Biochemist: The target is precorrin-2 dehydrogenase from Bacillaceae: MLYPMMMNLKGKSAVIIGGGAIAERKAAGLIEAGAAVTIISPQVTAGLCKLISEEKCTWKEKCFENKDAAGFFIIIAATDNLLVNREVKQAASDNQLVLMIDDPHLSDFQVPAMVRRGKLTLTVSTDGASPKLAKKIKKQLSQTYDERYVNYLEFLQQSRRFILENVRDPAWKSRLLEQMISDEFLHETDRKAAFQKLYESYLTGMGQSRTL

The starting nanobody, numbered sequentially rather than by an antibody scheme: EVQLVESGGGVVQPGGSLRLSCAASGFTFSDYLMYWYRQAAGIERELIAAIGPRGATLYVDSVKGRFTISRDNSENTMYLQMNSLRAEDTGLYYCARAEPASSYKGLRKSNVGSWGQGTLVTVSS

The predicted pose of the binder on its target:
């Protein structure tokens, strides 16, 4: 049974052993998360070549050697050769997190199915019980939490900051924050204007009732 | 030039044991993945066991628990200890070296760079 967590990879190093399509997908995800990514493989895909040429990751054009595991926070064994992947696992120290693409039992973590909408991240894992169900649930979440959530979460972050800074009464703070997550704001075409009206209503009630 | 020379084949009764050796020369043996393949009459060569430079091993299900692959990097030699032999183990046994550029693309026969001549193992009553 896996422990779910969100990992901060800024300032962390990762090495991917392998240069195929799986290695490419893992590299792209780690780069997006802010990790310093090194690829070790005698060959790489065209997609990895592009990332390397854009200096988004480093390529060591060679086969894996035992000393190559040293110094990385994350190690991903992502070759099509099970023997090479086992050699990579054997080279890792206890302090390093290893993902074995071909063997979840030898892996320290998994990368679940994911839907991302800006600041919103949703993940689905069935611990291998049903990859088809995980894919179905991911599709449902992707449709329910569509691209509107990108700008909505930006708006929520800004409005929350404003409320916390300008509203001292805990009850009113809670009410305003709750109003911001209503479906009306999700569907609102001008969220800033709607929020301003809501806040002015609060101020008007405060003027009649008493102080902040 | 790369050379792989198998030895240790012979005739053995069911339940018996044999130890195969593969002497390697012409390359830095300690850097390479090495394989044992088997070819029964009328069948293509099939991978049976593999060993990495650092001793990681893989076996096909039909030989798991009965066969042990090993290597001695100081002697440039790979071994296959075969125990509990069965009639279906009869065949030519080949030492093989992985092609370095394609070793990451799986354990397919097309990824083998060099073959030995083979040594015959016959299991019969």
């Amino acid at each position: 049974m896996l422990y779910p967590m969100m990992m901060n990879l800024k300032g962390k190093s990762a090495v991917i052993i392998g240069g195929g399509a799986i290695a490419e997908r893992k590299a792209a995800g780690l780069i997006e998360a802010g990790a310093a990514v090194t690829i070790i493989s005698p060959q790489v895909t065209a997609g990895l070549c592009k990332l390397i040429s854009e200096e988004k990751c480093t390529w060591k054009e060679k086969c894996f050697e035992n000393k190559d595991a040293a110094g990385f926070f994350i190690i991903i064994a992502a070759t099509d050769n099970l023997l090479v992947n086992r050699e990579v696992k054997q080279a890792a120290s206890d302090n390093q997190l290893v993902l074995m693409i071909d063997d979840p039992h030898l892996s320290d973590f998994q990368v679940p199915a994911m839907v991302r909408r800006g600041k919103l991240t949703l993940t689905v894992s069935t611990d291998g019980a049903s990859p088809k169900l995980a894919k179905k649930i991911k599709k449902q979440l992707s449709q329910t939490y569509d691209e509107r959530y990108v700008n909505y979460l930006e708006f929520l972050q800004q409005s929350r900051r404003f409320i916390l800074e300008n509203v001292r009464d805990p009850a009113w703070k809670s009410r305003l924050l709750e109003q911001m997550i209503s479906d009306e704001f999700l569907h609102e075409t001008d969220r800033k204007a709607a929020f301003q009206k809501l806040y002015e209503s609060y101020l008007t009630g405060m003027g009649q009732s008493r102080t902040l | 030039e790369v050379q792989l020379v198998e030895s240790g084949g012979g005739v053995v009764q069911p339940g018996g044991s044999l130890r195969l050796s593969c002497a390697a020369s012409g390359f830095t043996f300690s850097d390479y993945l090495m394989y044992w393949y088997r070819q029964a009459a009328g069948i293509e060569r099939e991978l049976i066991a593999a060993i990495g430079p650092r001793g990681a091993t893989l076996y096909v299900d039909s030989v798991k628990g009965r066969f042990t692959i090993s290597r001695d990097n100081s002697e440039n030699t790979m071994y296959l200890q075969m125990n509990s032999l069965r009639a279906e183990d009869t065949g030519l046994y080949y030492c093989a070296r992985a092609e370095p550029a394609s070793s990451y693309k799986g354990l397919r026969k097309s990824n083998v760079g060099s073959w030995g001549q083979g040594t015959l193992v016959t299991v019969s009553s």

All structures and binding effects here are computed, not measured.

What does the binder swap R54→Q do?

Structural biologist: This CDR2 arginine rests against the target's helical N66 and E87, its backbone hydrogen-bonded to E87. The swap is a predicted gain and becomes the incumbent, the design to build on. Glutamine keeps those contacts and adds a backbone hydrogen bond to target Q90, perhaps because a shorter side chain lets the loop settle.

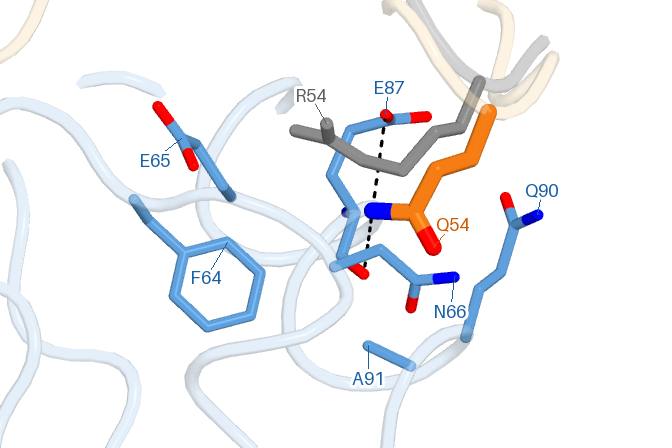
R54→Q near target N66, E87 and Q90, with the old side chain gray, the new orange and target residues blue. The close-ups each come from a single predicted structure, whose polar contacts are dashed; the description keeps to bonds found in a majority of the models.

Biochemist: And Y104→W, in CDR3?

Structural biologist: The tyrosine nestles among target I17, G18, S41, P42, C63, T79 and V84, and hydrogen-bonds to the backbones of F64 and D80. The predicted loss is large. No reliable pose emerges; the double ring may be too bulky for this pocket.

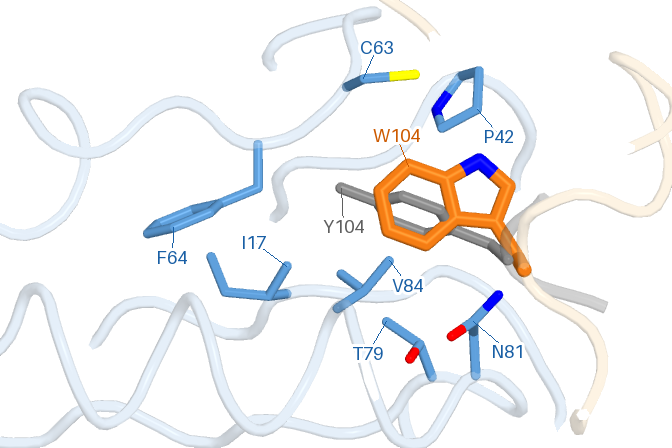
Y104→W among target I17, P42, F64 and V84.

Biochemist: What about G106→R?

Structural biologist: This CDR3 glycine only grazes target D80 and N81. The predicted effect is neutral, so the incumbent stays. Arginine lies against the acidic D80 and binder Y104 gains a backbone bond to N81, possibly offset by binder K105 losing its hydrogen bond to target Q43.

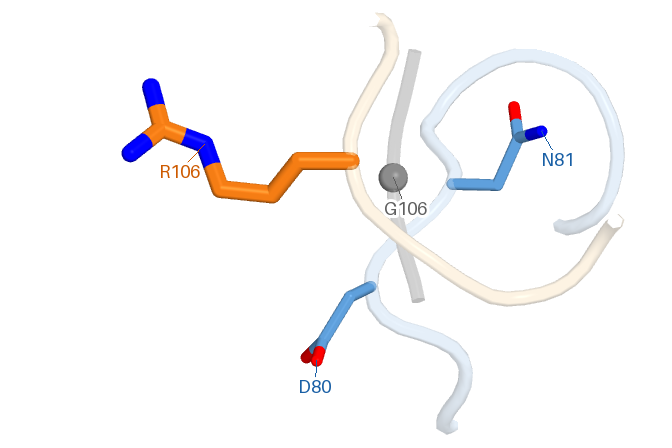
G106→R beside target D80 and N81.

Biochemist: How does S103→R fare?

Structural biologist: The serine, also in CDR3, bonds to target N81 through its backbone. The variant is a poorer predicted binder. Arginine keeps that bond and reaches target C63, and its neighbors gain backbone bonds to N81. However, binder L58 loses target L83 and binder K105 loses Q43, which may outweigh the additions.

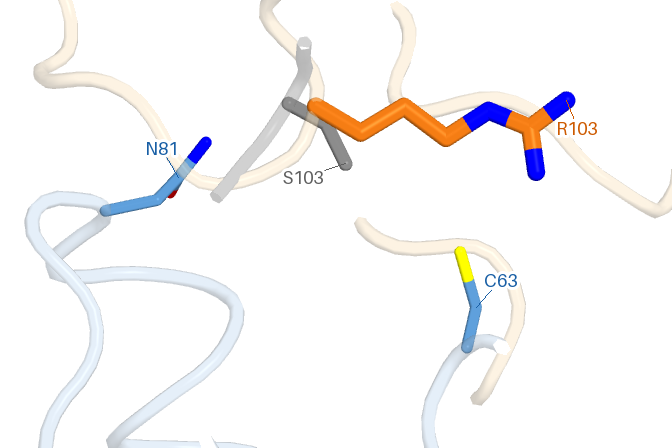
S103→R near target C63 and N81.

Biochemist: What happens with Q54→F?

Structural biologist: The glutamine contacts target N66, E87 and Q90. The swap is predicted to be harmless but no help, so glutamine stays. The ring adds contact with target E65 while the backbone bond to Q90 disappears, plausibly an even trade.

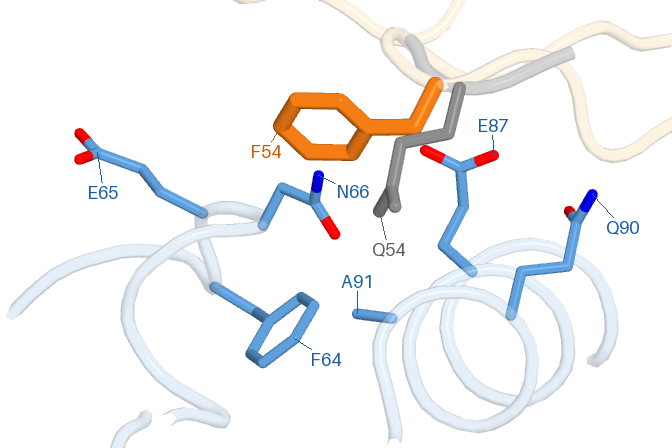
Q54→F near target E65, N66, E87 and Q90.

Biochemist: And Q54→R together with K105→G?

Structural biologist: The glutamine has those same partners, and the CDR3 lysine bonds to target Q43. The pair is predicted to destabilize the complex greatly, leaving no trustworthy pose. It undoes the first round, and glycine may loosen CDR3, but its share cannot be separated.

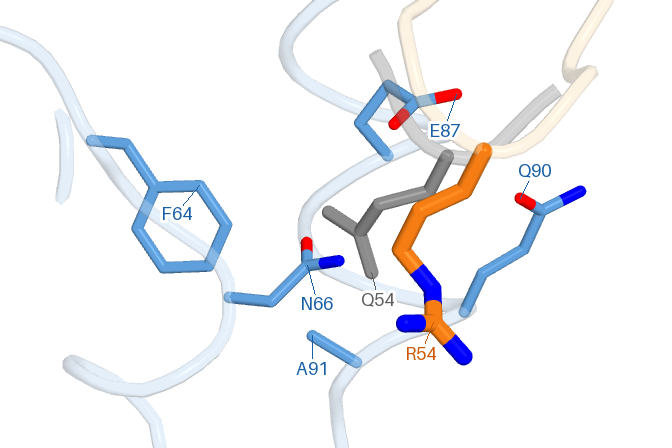
Q54→R near target N66, E87 and Q90.

Biochemist: What does Y104→P do?

Structural biologist: The tyrosine fills the pocket around target P42 and C63. The predicted effect is strongly negative. The binder cannot be placed with confidence; presumably proline leaves the pocket empty and constrains a backbone that bonded to target D80.

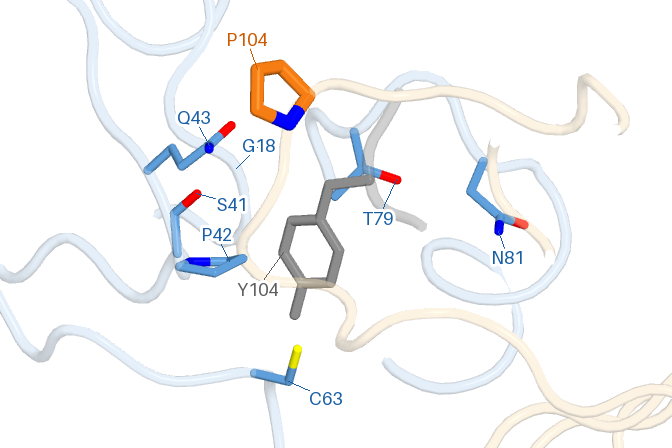
Y104→P, laid onto the earlier design's pose, near target P42, C63 and T79.

Biochemist: How about P100→Q with S102→R?

Structural biologist: Both are in CDR3, where the proline brushes target P42 and C63 and the serine has no lasting partner. This is a large predicted gain, and both swaps join Q54 in the incumbent.

Q100 makes no steady contact, while R102 lies against target C63 and E65. Binder Y104 adds packing against target F64 and a hydrogen bond to the I40 backbone. Binder Q54 now bonds to target N66, though binder K105 loses Q43. Arginine may complement the negative E65, and removing proline may help the tyrosine seat, but neither swap is tested alone.

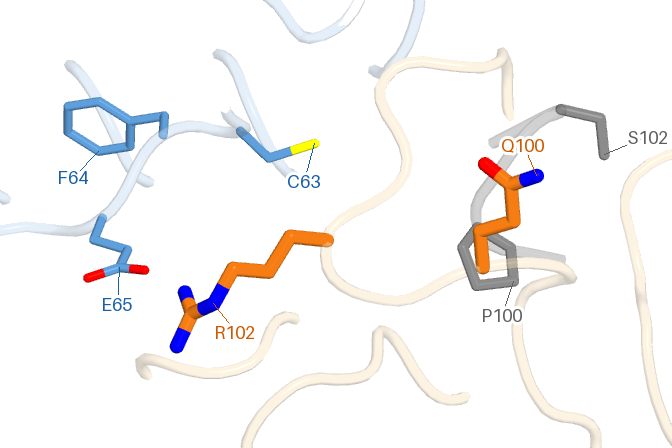
S102→R and P100→Q near target C63, F64 and E65, with the old binder laid onto the new pose.

Biochemist: What does Y104→W do in this background?

Structural biologist: The tyrosine now bonds to the backbones of target I40, F64, D80 and N81. Tryptophan again brings a large predicted loss, with no dependable pose. It probably neither fits the pocket nor replaces the hydroxyl's bonds.

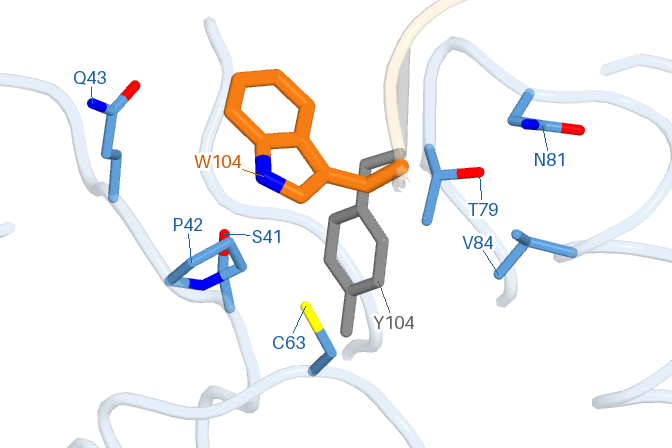
Y104→W among target S41, P42, C63 and T79.

Biochemist: And K105→Q with G106→L?

Structural biologist: The lysine's backbone now bonds to target N81, and the glycine skims D80 and N81. The result is a far poorer predicted binder, too uncertain in placement to read contacts. Leucine might strain the turn, or the lysine's charge might matter; this round cannot tell.

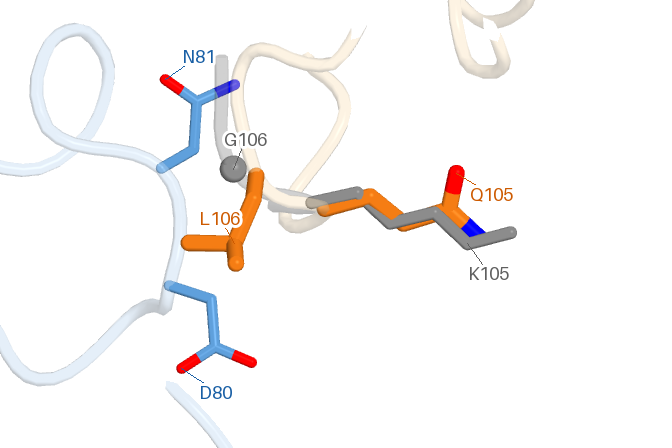
G106→L and K105→Q beside target D80 and N81.

Biochemist: What about L58→D with K105→L?

Structural biologist: The CDR2 leucine leans on the target's helical L82, L83 and R86, while the lysine's backbone holds N81. Together the swaps are predicted to be very harmful, and no convincing pose results. A charged aspartate against two leucines is likely costly, though either swap could contribute.

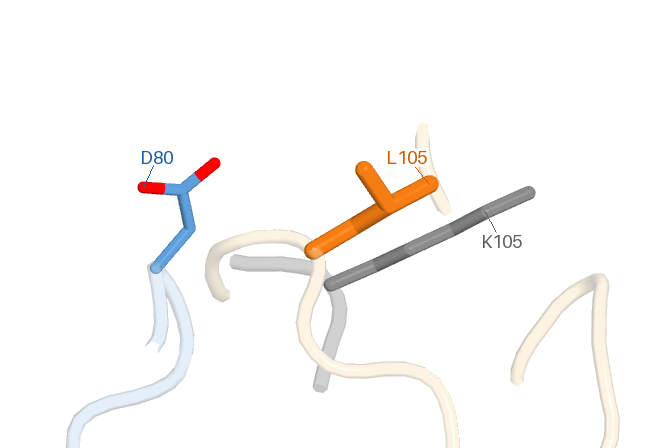
K105→L near target D80.

Biochemist: And L58→P alone?

Structural biologist: The leucine covers that same patch. Proline is predicted to destabilize the complex severely. Without a credible pose, I can only infer that it sacrifices hydrophobic packing or distorts the binder's backbone.

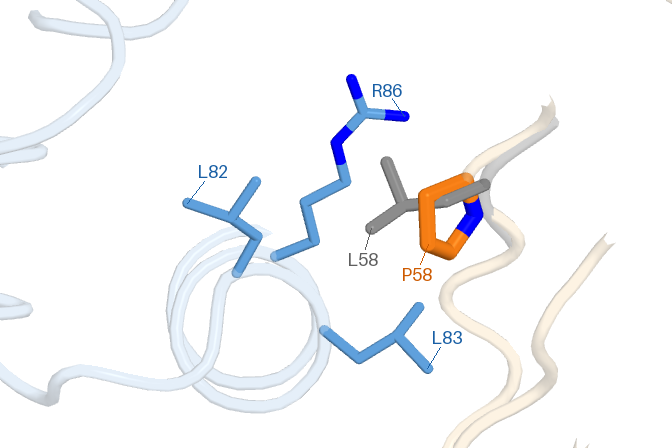
L58→P, laid onto the earlier design's pose, near target L82, L83 and R86.

Biochemist: How does Y104→F fare?

Structural biologist: The tyrosine's ring fills the pocket, and its hydroxyl reaches the backbones of target I40 and F64. The swap is a predicted loss. Phenylalanine preserves the packing and the backbone bonds to target D80 and N81 but lacks the hydroxyl's bonds, which suggests they matter in their own right.

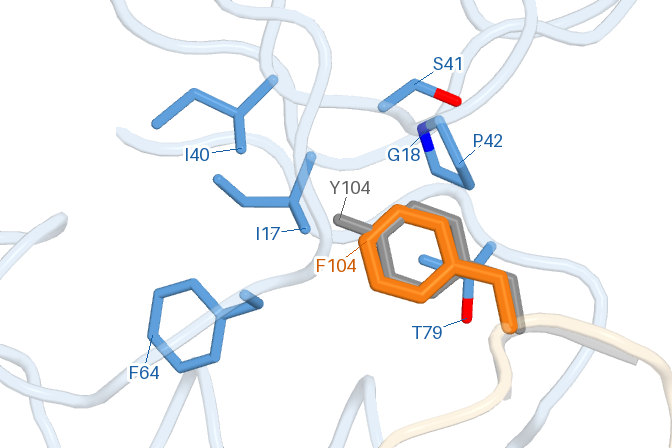
Y104→F among target I17, I40, P42 and F64.

Biochemist: What happens with P53→K and Q54→H?

Structural biologist: In CDR2, the proline just reaches target E87, and the glutamine bonds to N66 and E87. The predicted effect is negative. Lysine gains a backbone bond to E87, but histidine, while keeping the packing, drops the bond to N66. Binder L33, T57 and R102 also lose contacts with target V84, R86 and C63, respectively, so the pair may shift the whole binder.

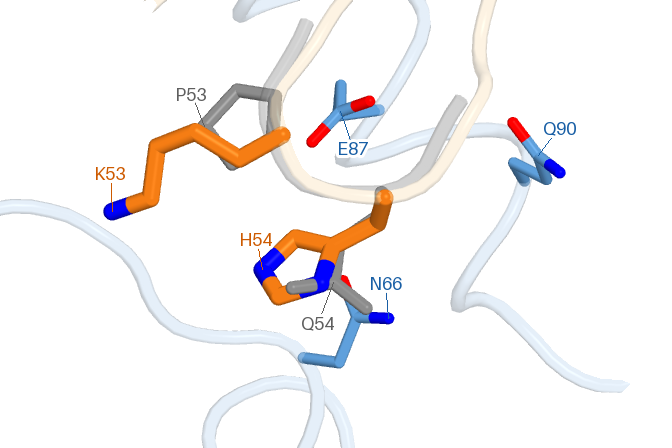
Q54→H and P53→K near target N66, E87 and Q90.

Biochemist: And Y104→T?

Structural biologist: The tyrosine spans the pocket lined by target I17, P42, F64 and T79. Threonine makes a far poorer predicted binder. Its backbone bonds to target D80 and N81 survive, but it packs only against T79. Binder Q54 gains bonds to target E87 and the N66 backbone, while binder T57 loses R86. The vacated pocket is the likely cost.

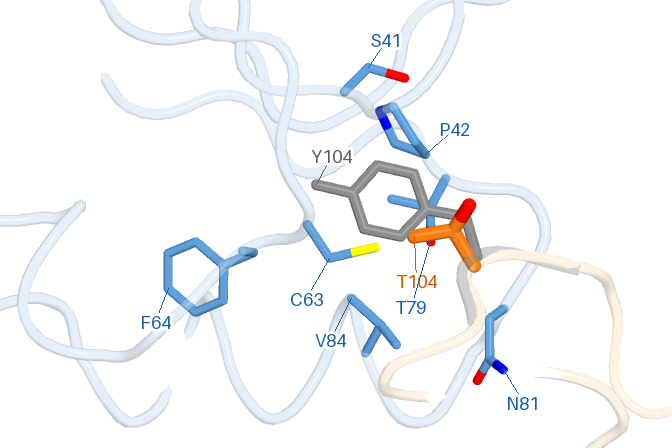
Y104→T among target P42, F64, T79 and N81.

Biochemist: Which design ranks highest overall?

Structural biologist: The one carrying R54→Q, P100→Q and S102→R. It is a far better predicted binder than the start, with a moderately confident modelled interface.

Its sequence: EVQLVESGGGVVQPGGSLRLSCAASGFTFSDYLMYWYRQAAGIERELIAAIGPQGATLYVDSVKGRFTISRDNSENTMYLQMNSLRAEDTGLYYCARAEQARSYKGLRKSNVGSWGQGTLVTVSS

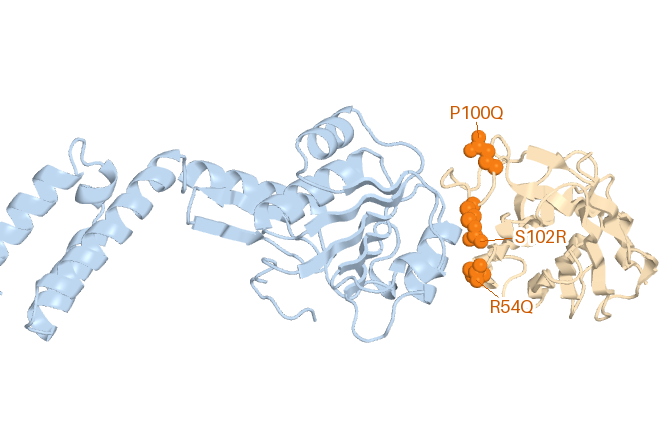
The final complex, with the target pale blue, the binder pale orange and side chains that differ from the start as orange spheres.

Biochemist: So what does this target want from a binder?

Structural biologist: The predictions favor tyrosine at binder position 104, with its ring in the pocket and its hydroxyl bonded to the target backbone. Around it, the backbone of 103 to 105 holds target D80 and N81. They also favor glutamine at 100 paired with arginine at 102, the latter beside target E65.

In CDR2, they favor hydrophobic leucine at 58 against target L82 and L83, with CDR1's L33 alongside, and backbone bonds from 54 to 57 onto target R86 and E87. At 54, glutamine outranks arginine, and phenylalanine does about as well as glutamine where tried.

They argue against replacing Y104, against proline at 58 and against arginine at 103. Every round changing K105 is a large predicted loss, but each includes another swap, so keeping that lysine is only a precaution.